# Fitting a minibinder to an acetyltransferase loop

A glycine, following three consecutive arginines and leading into a helix, marks this site on a probable acetyltransferase from Roseobacteraceae. The binder is a helical miniprotein of 84 residues. All structures and outcomes here are computational predictions: every effect on binding is computed, not measured in an experiment.

Target sequence: MSTGVEVRPVADADDARIVAELVWEFFDFLRVRYPEQHALIDDYLIDQDVAGELARLETDLAPAGGACLLGFADGAPAGTLMMKRVTPGLCEMNRMYVRPAARRRGLGRALAEALFDAARAKGFREMRLNALDRHVEALPLYAALGFGPDPEPTEYARTHPGVISLRRTL

Starting binder: SKFKEIAEDFIDYVEDFELTEEELFDAFKLLFKNLSNVGYSKEEQQEILDELVDIVVKQAKEGNPFFKKMYSALKAFIKWLLNN

Structure prediction before any mutation:
Amino acid sequence: MSTGVEVRPVADADDARIVAELVWEFFDFLRVRYPEQHALIDDYLIDQDVAGELARLETDLAPAGGACLLGFADGAPAGTLMMKRVTPGLCEMNRMYVRPAARRRGLGRALAEALFDAARAKGFREMRLNALDRHVEALPLYAALGFGPDPEPTEYARTHPGVISLRRTL
Amino acid sequence: SKFKEIAEDFIDYVEDFELTEEELFDAFKLLFKNLSNVGYSKEEQQEILDELVDIVVKQAKEGNPFFKKMYSALKAFIKWLLNN
Repeated sequence: MSTGVEVRPVADADDARIVAELVWEFFDFLRVRYPEQHALIDDYLIDQDVAGELARLETDLAPAGGACLLGFADGAPAGTLMMKRVTPGLCEMNRMYVRPAARRRGLGRALAEALFDAARAKGFREMRLNALDRHVEALPLYAALGFGPDPEPTEYARTHPGVISLRRTL
Repeated sequence: SKFKEIAEDFIDYVEDFELTEEELFDAFKLLFKNLSNVGYSKEEQQEILDELVDIVVKQAKEGNPFFKKMYSALKAFIKWLLNN
């Protein structure tokens, strides 16, 4: 019987390495599910320096000005979610992922709520994200979490068809 | 199939986030709006809908309370589609 999920901040380099594993699982999933998007995904990984970001987590334990969360199901690592500061009042949510075997247990909600609480505690008033429009099964979830079309899309979204920007108030 | 995987992942996501019946109805509407926006044909959308119906009905018959709620939202969504 499934018992519980737990969410906590990344605490050390071992946690950071687990986050990196989860993040690469997510991007591998996207490549398999949406093979025609490989070029866009690869460009995004370079543009955002995702490899460097994940390497820096081993020391910094969070993106600059933000937070990095690790989620557990029955004591095993199962999901992640993070944010970085964009401006003093605006943060950006990134790298939301829950392993398929750990879904349907409330871990995604727990990760999102913990991140929103951390963002509020840091004084952020708004949160943005970028998403692939082809990842259709996830988009209604962002709407349910309070995100809507961003009136000021990121430069990346403005210049790359297939990328949309969403924003919510905190 | 890809269509079954999309239906399964959507269900996993909405259950994982414990959406209300009203949020589930809106999520179904938005899912199919997004499928149209990225170019899924009506036939492809129907296949995804059929997969959703199969999963939700099976789980609701097994007594899962969340799936009973999702079944109610799905019926409302299908009724809405027939009127639009």

The binder's first helix runs along the target's R103–G106 loop, while its second covers target V136 and P140. Mutations are always in the binder and are made on the current lead, initially the starting sequence.

## Design 1

Q: What does E5→V/D12→A do?

A: It ranks worse than the starting sequence. Both helix 1 acids paired with target arginines, E5 with R33 and D12 with R104. Valine still rests against R33, but alanine hardly reaches R104. Giving up two salt bridges on a positively charged surface is the likely cost.

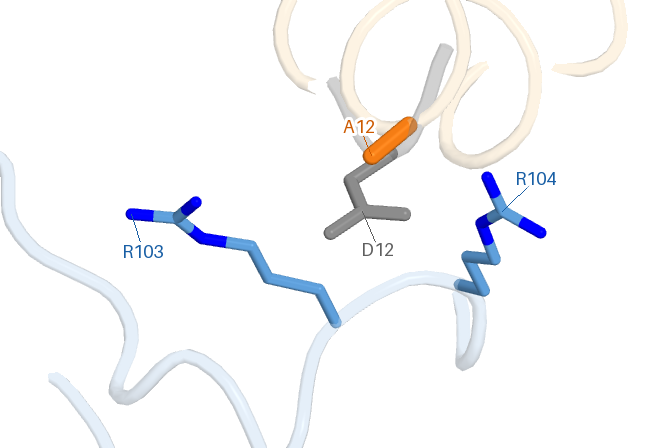
D12→A beside target R103 and R104, with the old side chain gray, the new one orange and target residues blue. The close-ups each come from a single predicted structure, whose polar contacts are dashed; the description keeps to bonds found in a majority of the models.

## Design 2

Q: How does E23→R/N34→T fare in helix 2?

A: The calculation disfavors it. E23 grazed target A144, whereas arginine finds no steady partner and adds positive charge near an already basic site. Threonine keeps the contacts N34 made with target V136 and L139. Helix 1 even gains some packing, so the contacts leave the decline largely unexplained.

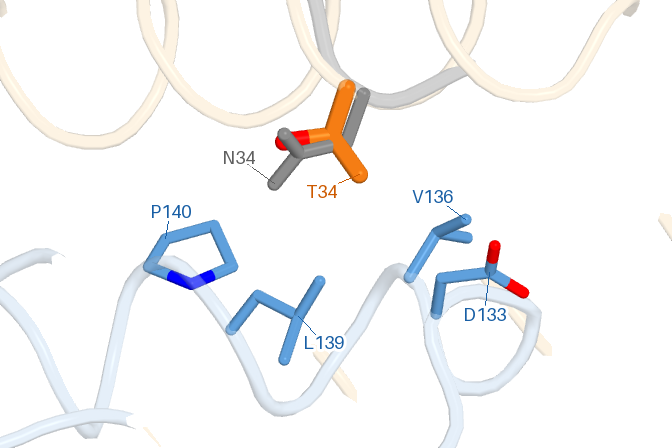
N34→T with target V136, L139 and P140.

## Design 3

Q: What comes of I11→V/D12→E/E51→Y?

A: The combination is predicted to boost binding and becomes the current lead. The longer acid at position 12 still packs against target R103 and R104, but its salt bridge moves from R104 to R103. V11 brushes R104, and position 51 in helix 3 stays off the interface. Glutamate's reach may help, though no mutation can be credited separately.

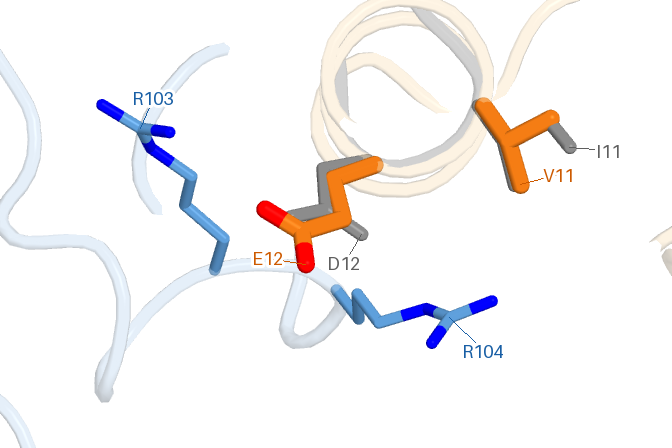
D12→E and I11→V near target R103 and R104.

## Design 4

Q: How does E18→D/L19→Q/L31→F compare?

A: It ranks far lower than the current lead. In the loop after helix 1, the shorter D18 loses target G106, and polar Q19 only skims target A144, where leucine packed. F31 retains target V136 and adds E137. Loosening the loop's hold plausibly outweighs that addition.

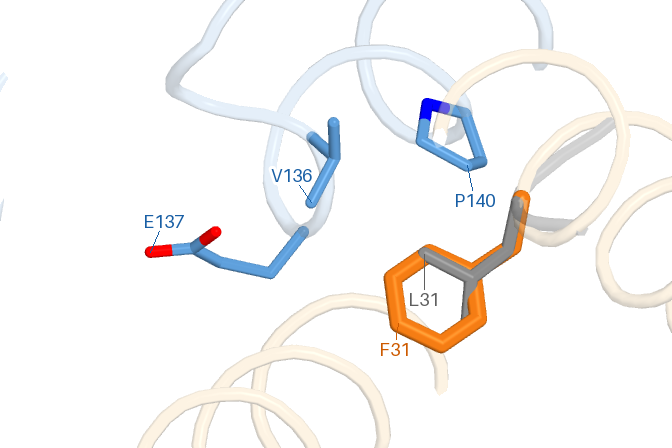
L31→F with target V136, E137 and P140.

## Design 5

Q: What happens with Y13→K/N34→M?

A: The pair is computed to be strongly unfavorable. Binder Y13, in helix 1, lay against target R103, E137, A138 and L141. Lysine keeps the last three but places a positive charge near R103. M34 has the same partners as asparagine, so suspicion falls on the lost ring and added repulsion.

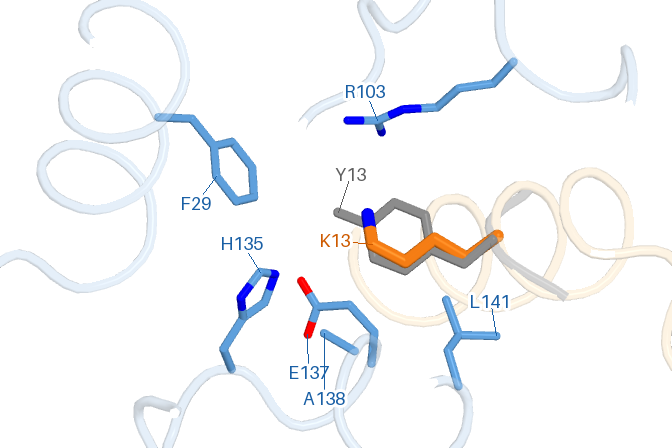
Y13→K among target R103, E137, A138 and L141.

## Design 6

Q: Where does E5→P/F17→I rank?

A: It ranks lower. Binder F17, at the end of helix 1, nestled among target M96, G108, R109, L141 and L145. Isoleucine loses M96 and G108, probably underfilling this largely nonpolar pocket. Proline gives up the salt bridge to target R33, making a backbone hydrogen bond instead, and may strain the helix.

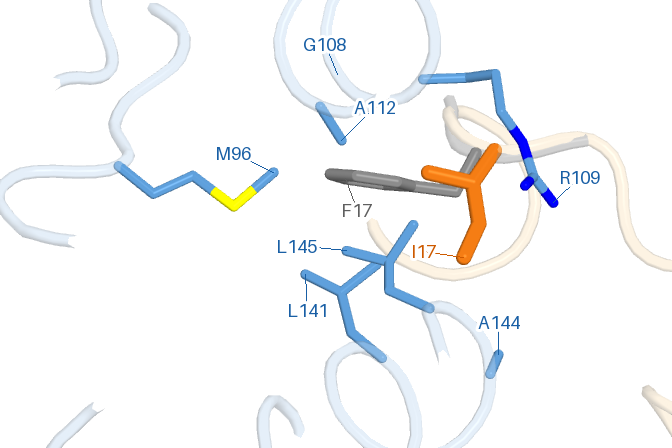
F17→I with target M96, G108, R109, L141 and L145.

## Design 7

Q: What is the effect of K2→E/L24→A/K69→I?

A: The ranking is about unchanged, and the current lead stays. Binder K2 packed against target Y34 and paired with E36; glutamate pairs with target R134 instead. One salt bridge apparently substitutes for another. Positions 24 and 69, in helices 2 and 4, have no lasting target contact before or after.

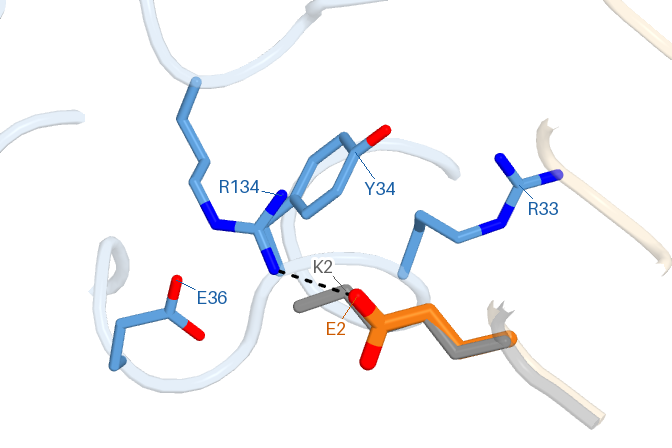
K2→E with target Y34, E36 and R134.

## Design 8

Q: How does the calculation treat E18→K/L31→I/L35→I?

A: It comes out roughly level, so nothing is carried forward. K18 preserves the packing against target G106 and hydrogen-bonds to the backbone of R104. Both helix 2 isoleucines still cover target V136, with I31 also touching E137. Position 18 evidently need not be acidic, perhaps because reach matters more there.

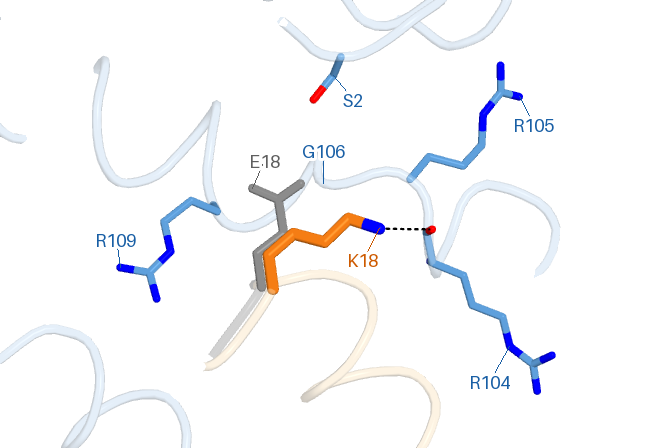
E18→K beside target R104, R105 and G106.

## Design 9

Q: What does Y13→E/E18→D/A27→L bring?

A: It is predicted to diminish binding sharply. E13 forms a salt bridge with target R103 but no longer packs against E137 or A138. D18 slips off target G106, and binder D16 loses two hydrogen bonds to the target backbone. L27 gains packing against target P140. A complementary charge seems a poor substitute for tyrosine's broad surface.

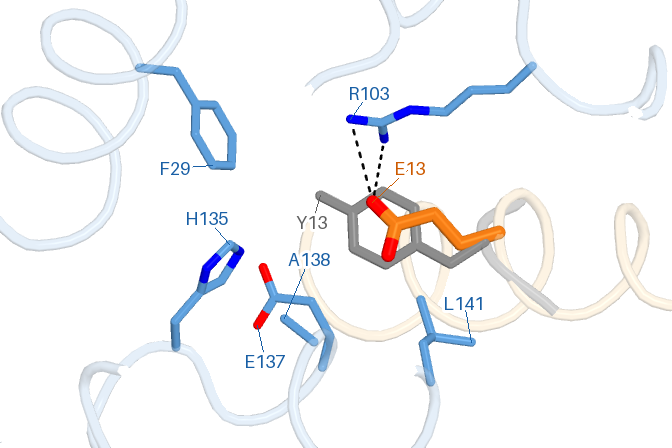
Y13→E with target R103, E137, A138 and L141.

## Design 10

Q: How does Y13→R/F17→L/N34→V turn out?

A: It ranks much worse. R13 brings like charge near target R103 and packs only against E137, while binder D9 and E12 lose their salt bridges to R103. L17 gives up target M96, G108 and L145. V34 keeps the same neighbors as asparagine. Removing both aromatic rings probably hollows out the interface.

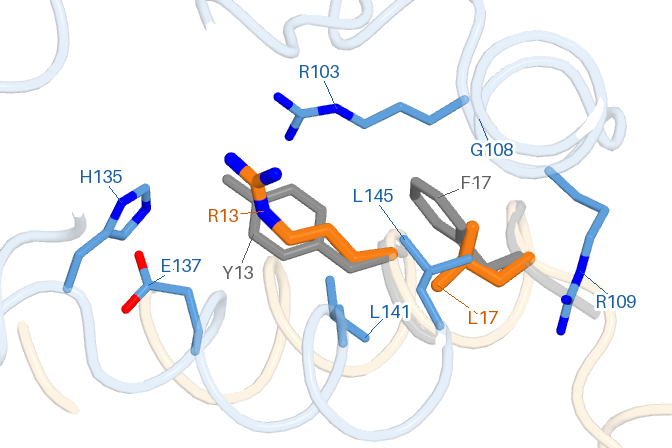
F17→L and Y13→R with target R103, E137, L141 and L145.

## Design 11

Q: What follows from F17→Y/E18→D/L30→M?

A: This design is disfavored by the calculation. Y17 keeps all of phenylalanine's contacts, and M30 adds target A143 to the existing contact with P140. D18 again leaves target G106. That loss could be responsible, as could the cost of placing a hydroxyl in the nonpolar pocket.

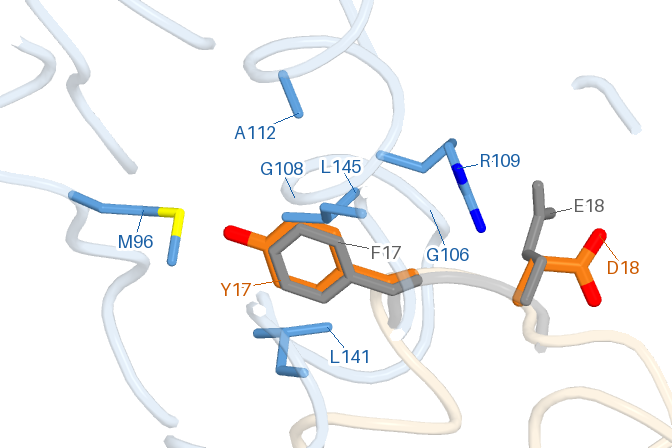
F17→Y and E18→D with target M96, G106, L141 and L145.

## Design 12

Q: How does K2→E/E18→G/I48→V measure up?

A: It ranks below the current lead. E2 switches to target R134, as in the neutral design 7, and position 48 in helix 3 remains away from the target. Glycine removes the contact with target G106 and may make the binder's loop more flexible, leaving position 18 the likeliest cause.

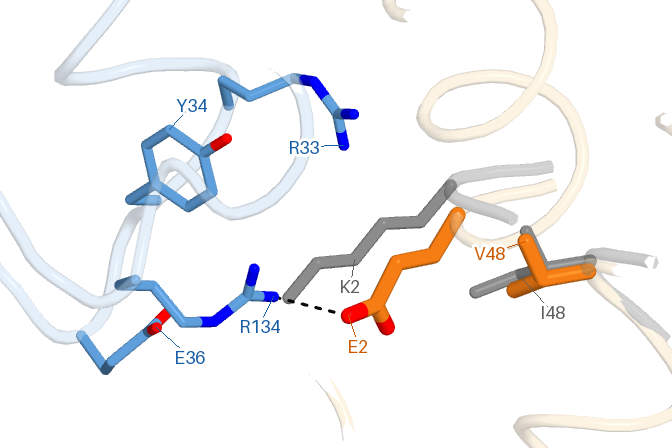
K2→E, from the design also carrying I48→V, with target Y34, E36 and R134.

## Design 13

Q: What is the outcome of D9→L/E12→H/L35→Y?

A: It is strongly disfavored. L9 trades salt bridges with target R33 and R103 for packing against F29, R33 and E137. H12 touches target P100 and R103 but forms no salt bridge, and binder E5 loses its own with R33. Y35 gains a hydrogen bond to target E137, which probably cannot offset so much lost charge pairing.

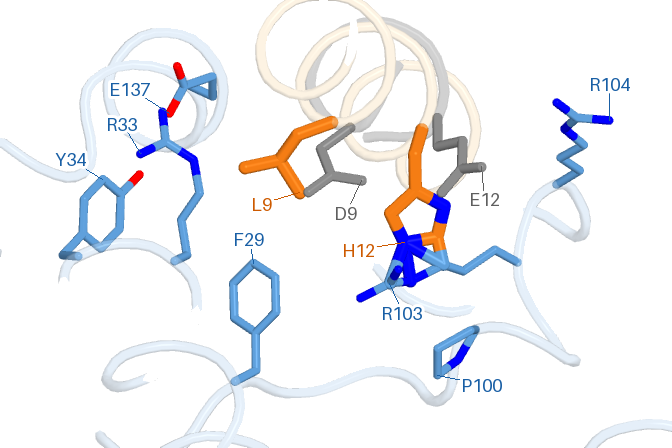
D9→L and E12→H with target F29, R33, P100, R103 and E137.

## Design 14

Q: What does the calculation make of F10→Y/D16→N/L31→M?

A: It predicts greatly diminished binding. Binder D16 hydrogen-bonded to the target backbone from R104 through G108; asparagine barely engages that stretch. A carboxylate suits such a cradle of backbone NH groups at the start of a helix, whereas a neutral amide is less complementary. This is the likeliest cause, although M31 also shifts from target V136 to P140. Y10 keeps its packing against target E137 and P140.

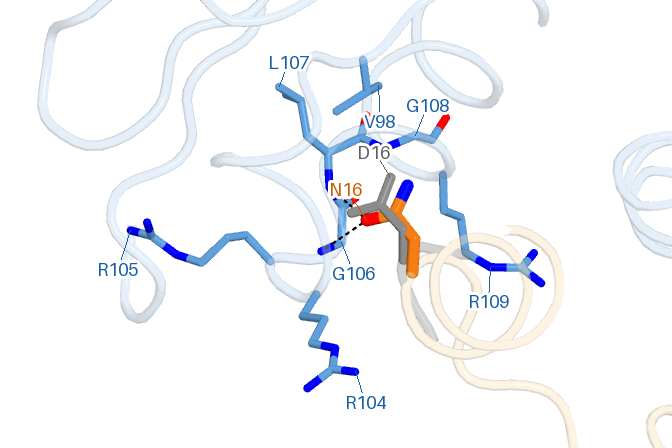
D16→N beside target residues R104 through R109.

## Design 15

Q: How does V14→E/A27→K/L35→R perform?

A: It ranks far worse, and the model cannot place the binder with confidence. V14 and A27 lay lightly against target L141 and P140 respectively, and L35 packed against V136. Three charges facing nonpolar surfaces would be costly to bury, but no new contacts can be trusted.

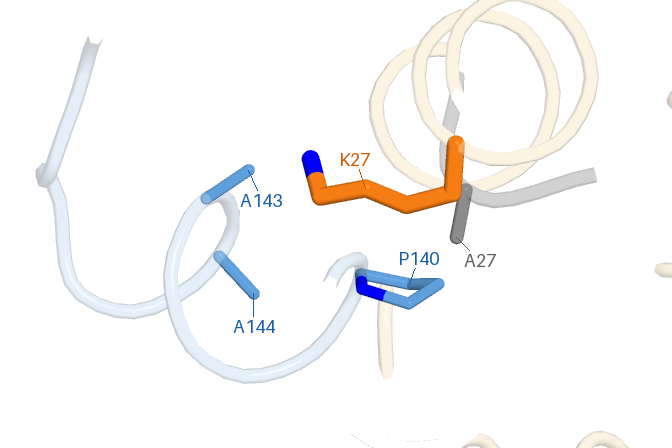
A27→K near target P140, A143 and A144.

## Design 16

Q: What results from I6→R/Y13→F?

A: The pair is computed to be highly unfavorable. In helix 1, I6 packed against target E137; arginine loses that contact and brings positive charge near target R33. F13 retains all four of tyrosine's packing partners. Repulsion at position 6 is therefore the more visible explanation, though the missing hydroxyl may contribute.

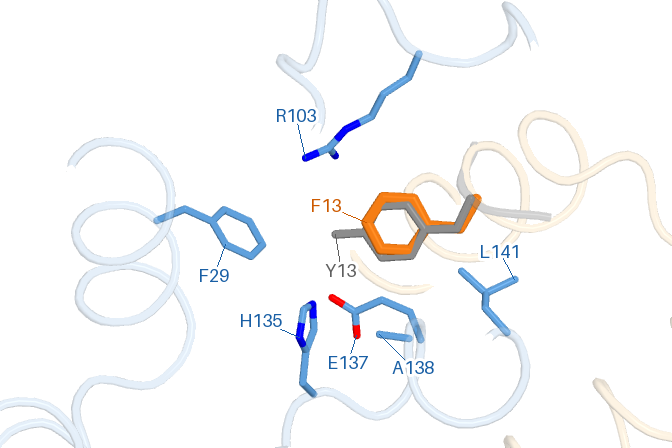
Y13→F with target R103, E137, A138 and L141.

## Design 17

Q: Where does D9→V/E23→Q land?

A: It ranks higher and becomes the current lead. D9 paired with target R33 and R103 but also sat near the like-charged E137, against which valine now packs. Q23 turns a glancing contact with target A144 into a hydrogen bond to its backbone, and binder Y13 gains one to target H135. Unlike in design 13, binder E5 and E12 keep their salt bridges, which may make D9 dispensable. Either mutation could supply the gain.

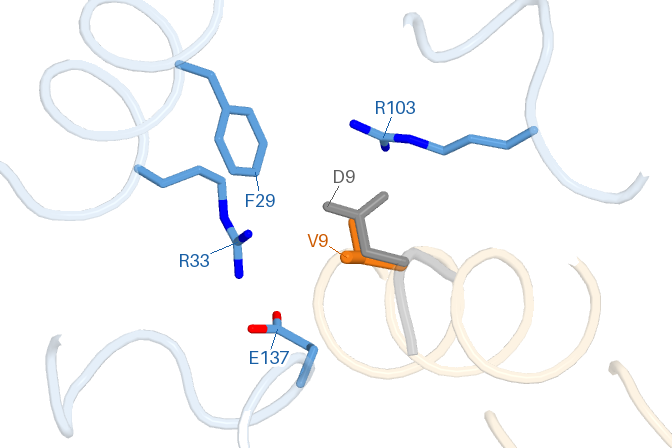
D9→V with target R33, R103 and E137.

## What the target asks of a binder

Design 17 is the best overall. It carries D9→V/I11→V/D12→E/E23→Q/E51→Y, ranks better than the start and has a confidently predicted interface.

Final binder: SKFKEIAEVFVEYVEDFELTEEQLFDAFKLLFKNLSNVGYSKEEQQEILDYLVDIVVKQAKEGNPFFKKMYSALKAFIKWLLNN

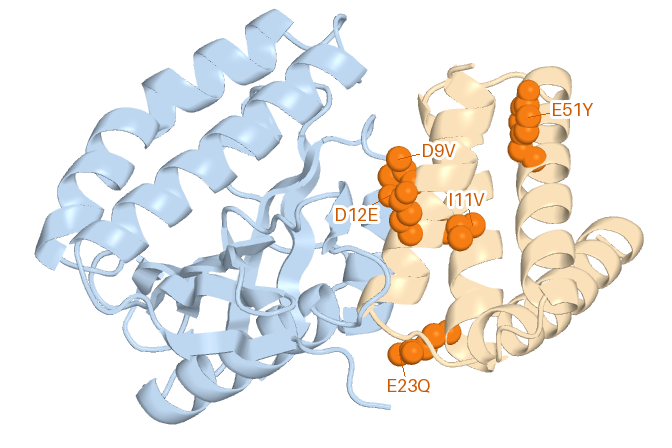
The final complex, with the target pale blue, the binder pale orange and side chains that differ from the start as orange spheres.

Because mutations came in groups, each position's role is inferred. The predictions favor an aspartate at binder position 16, hydrogen-bonded to the target's R104–G108 backbone, supported by two aromatic residues: Y13 across target R103, E137, A138 and L141, and F17 in the pocket formed by target M96, L141 and L145. Binder glutamates at 5, 12 and 15 pair with target R33, R103 and R104, respectively.

Around this core, the calculation favors nonpolar residues at binder positions 6, 9 and 10 against target E137, and at 19, 30, 31 and 35 over target A144, P140 and V136. Position 18 appears to need a side chain long enough to reach target G106, and glutamine suits position 23.

The predictions argue against neutralizing binder D16, removing either central aromatic ring, stripping several acids at once, placing positive charge near target R33 or R103, and turning charged side chains toward the target's nonpolar patch.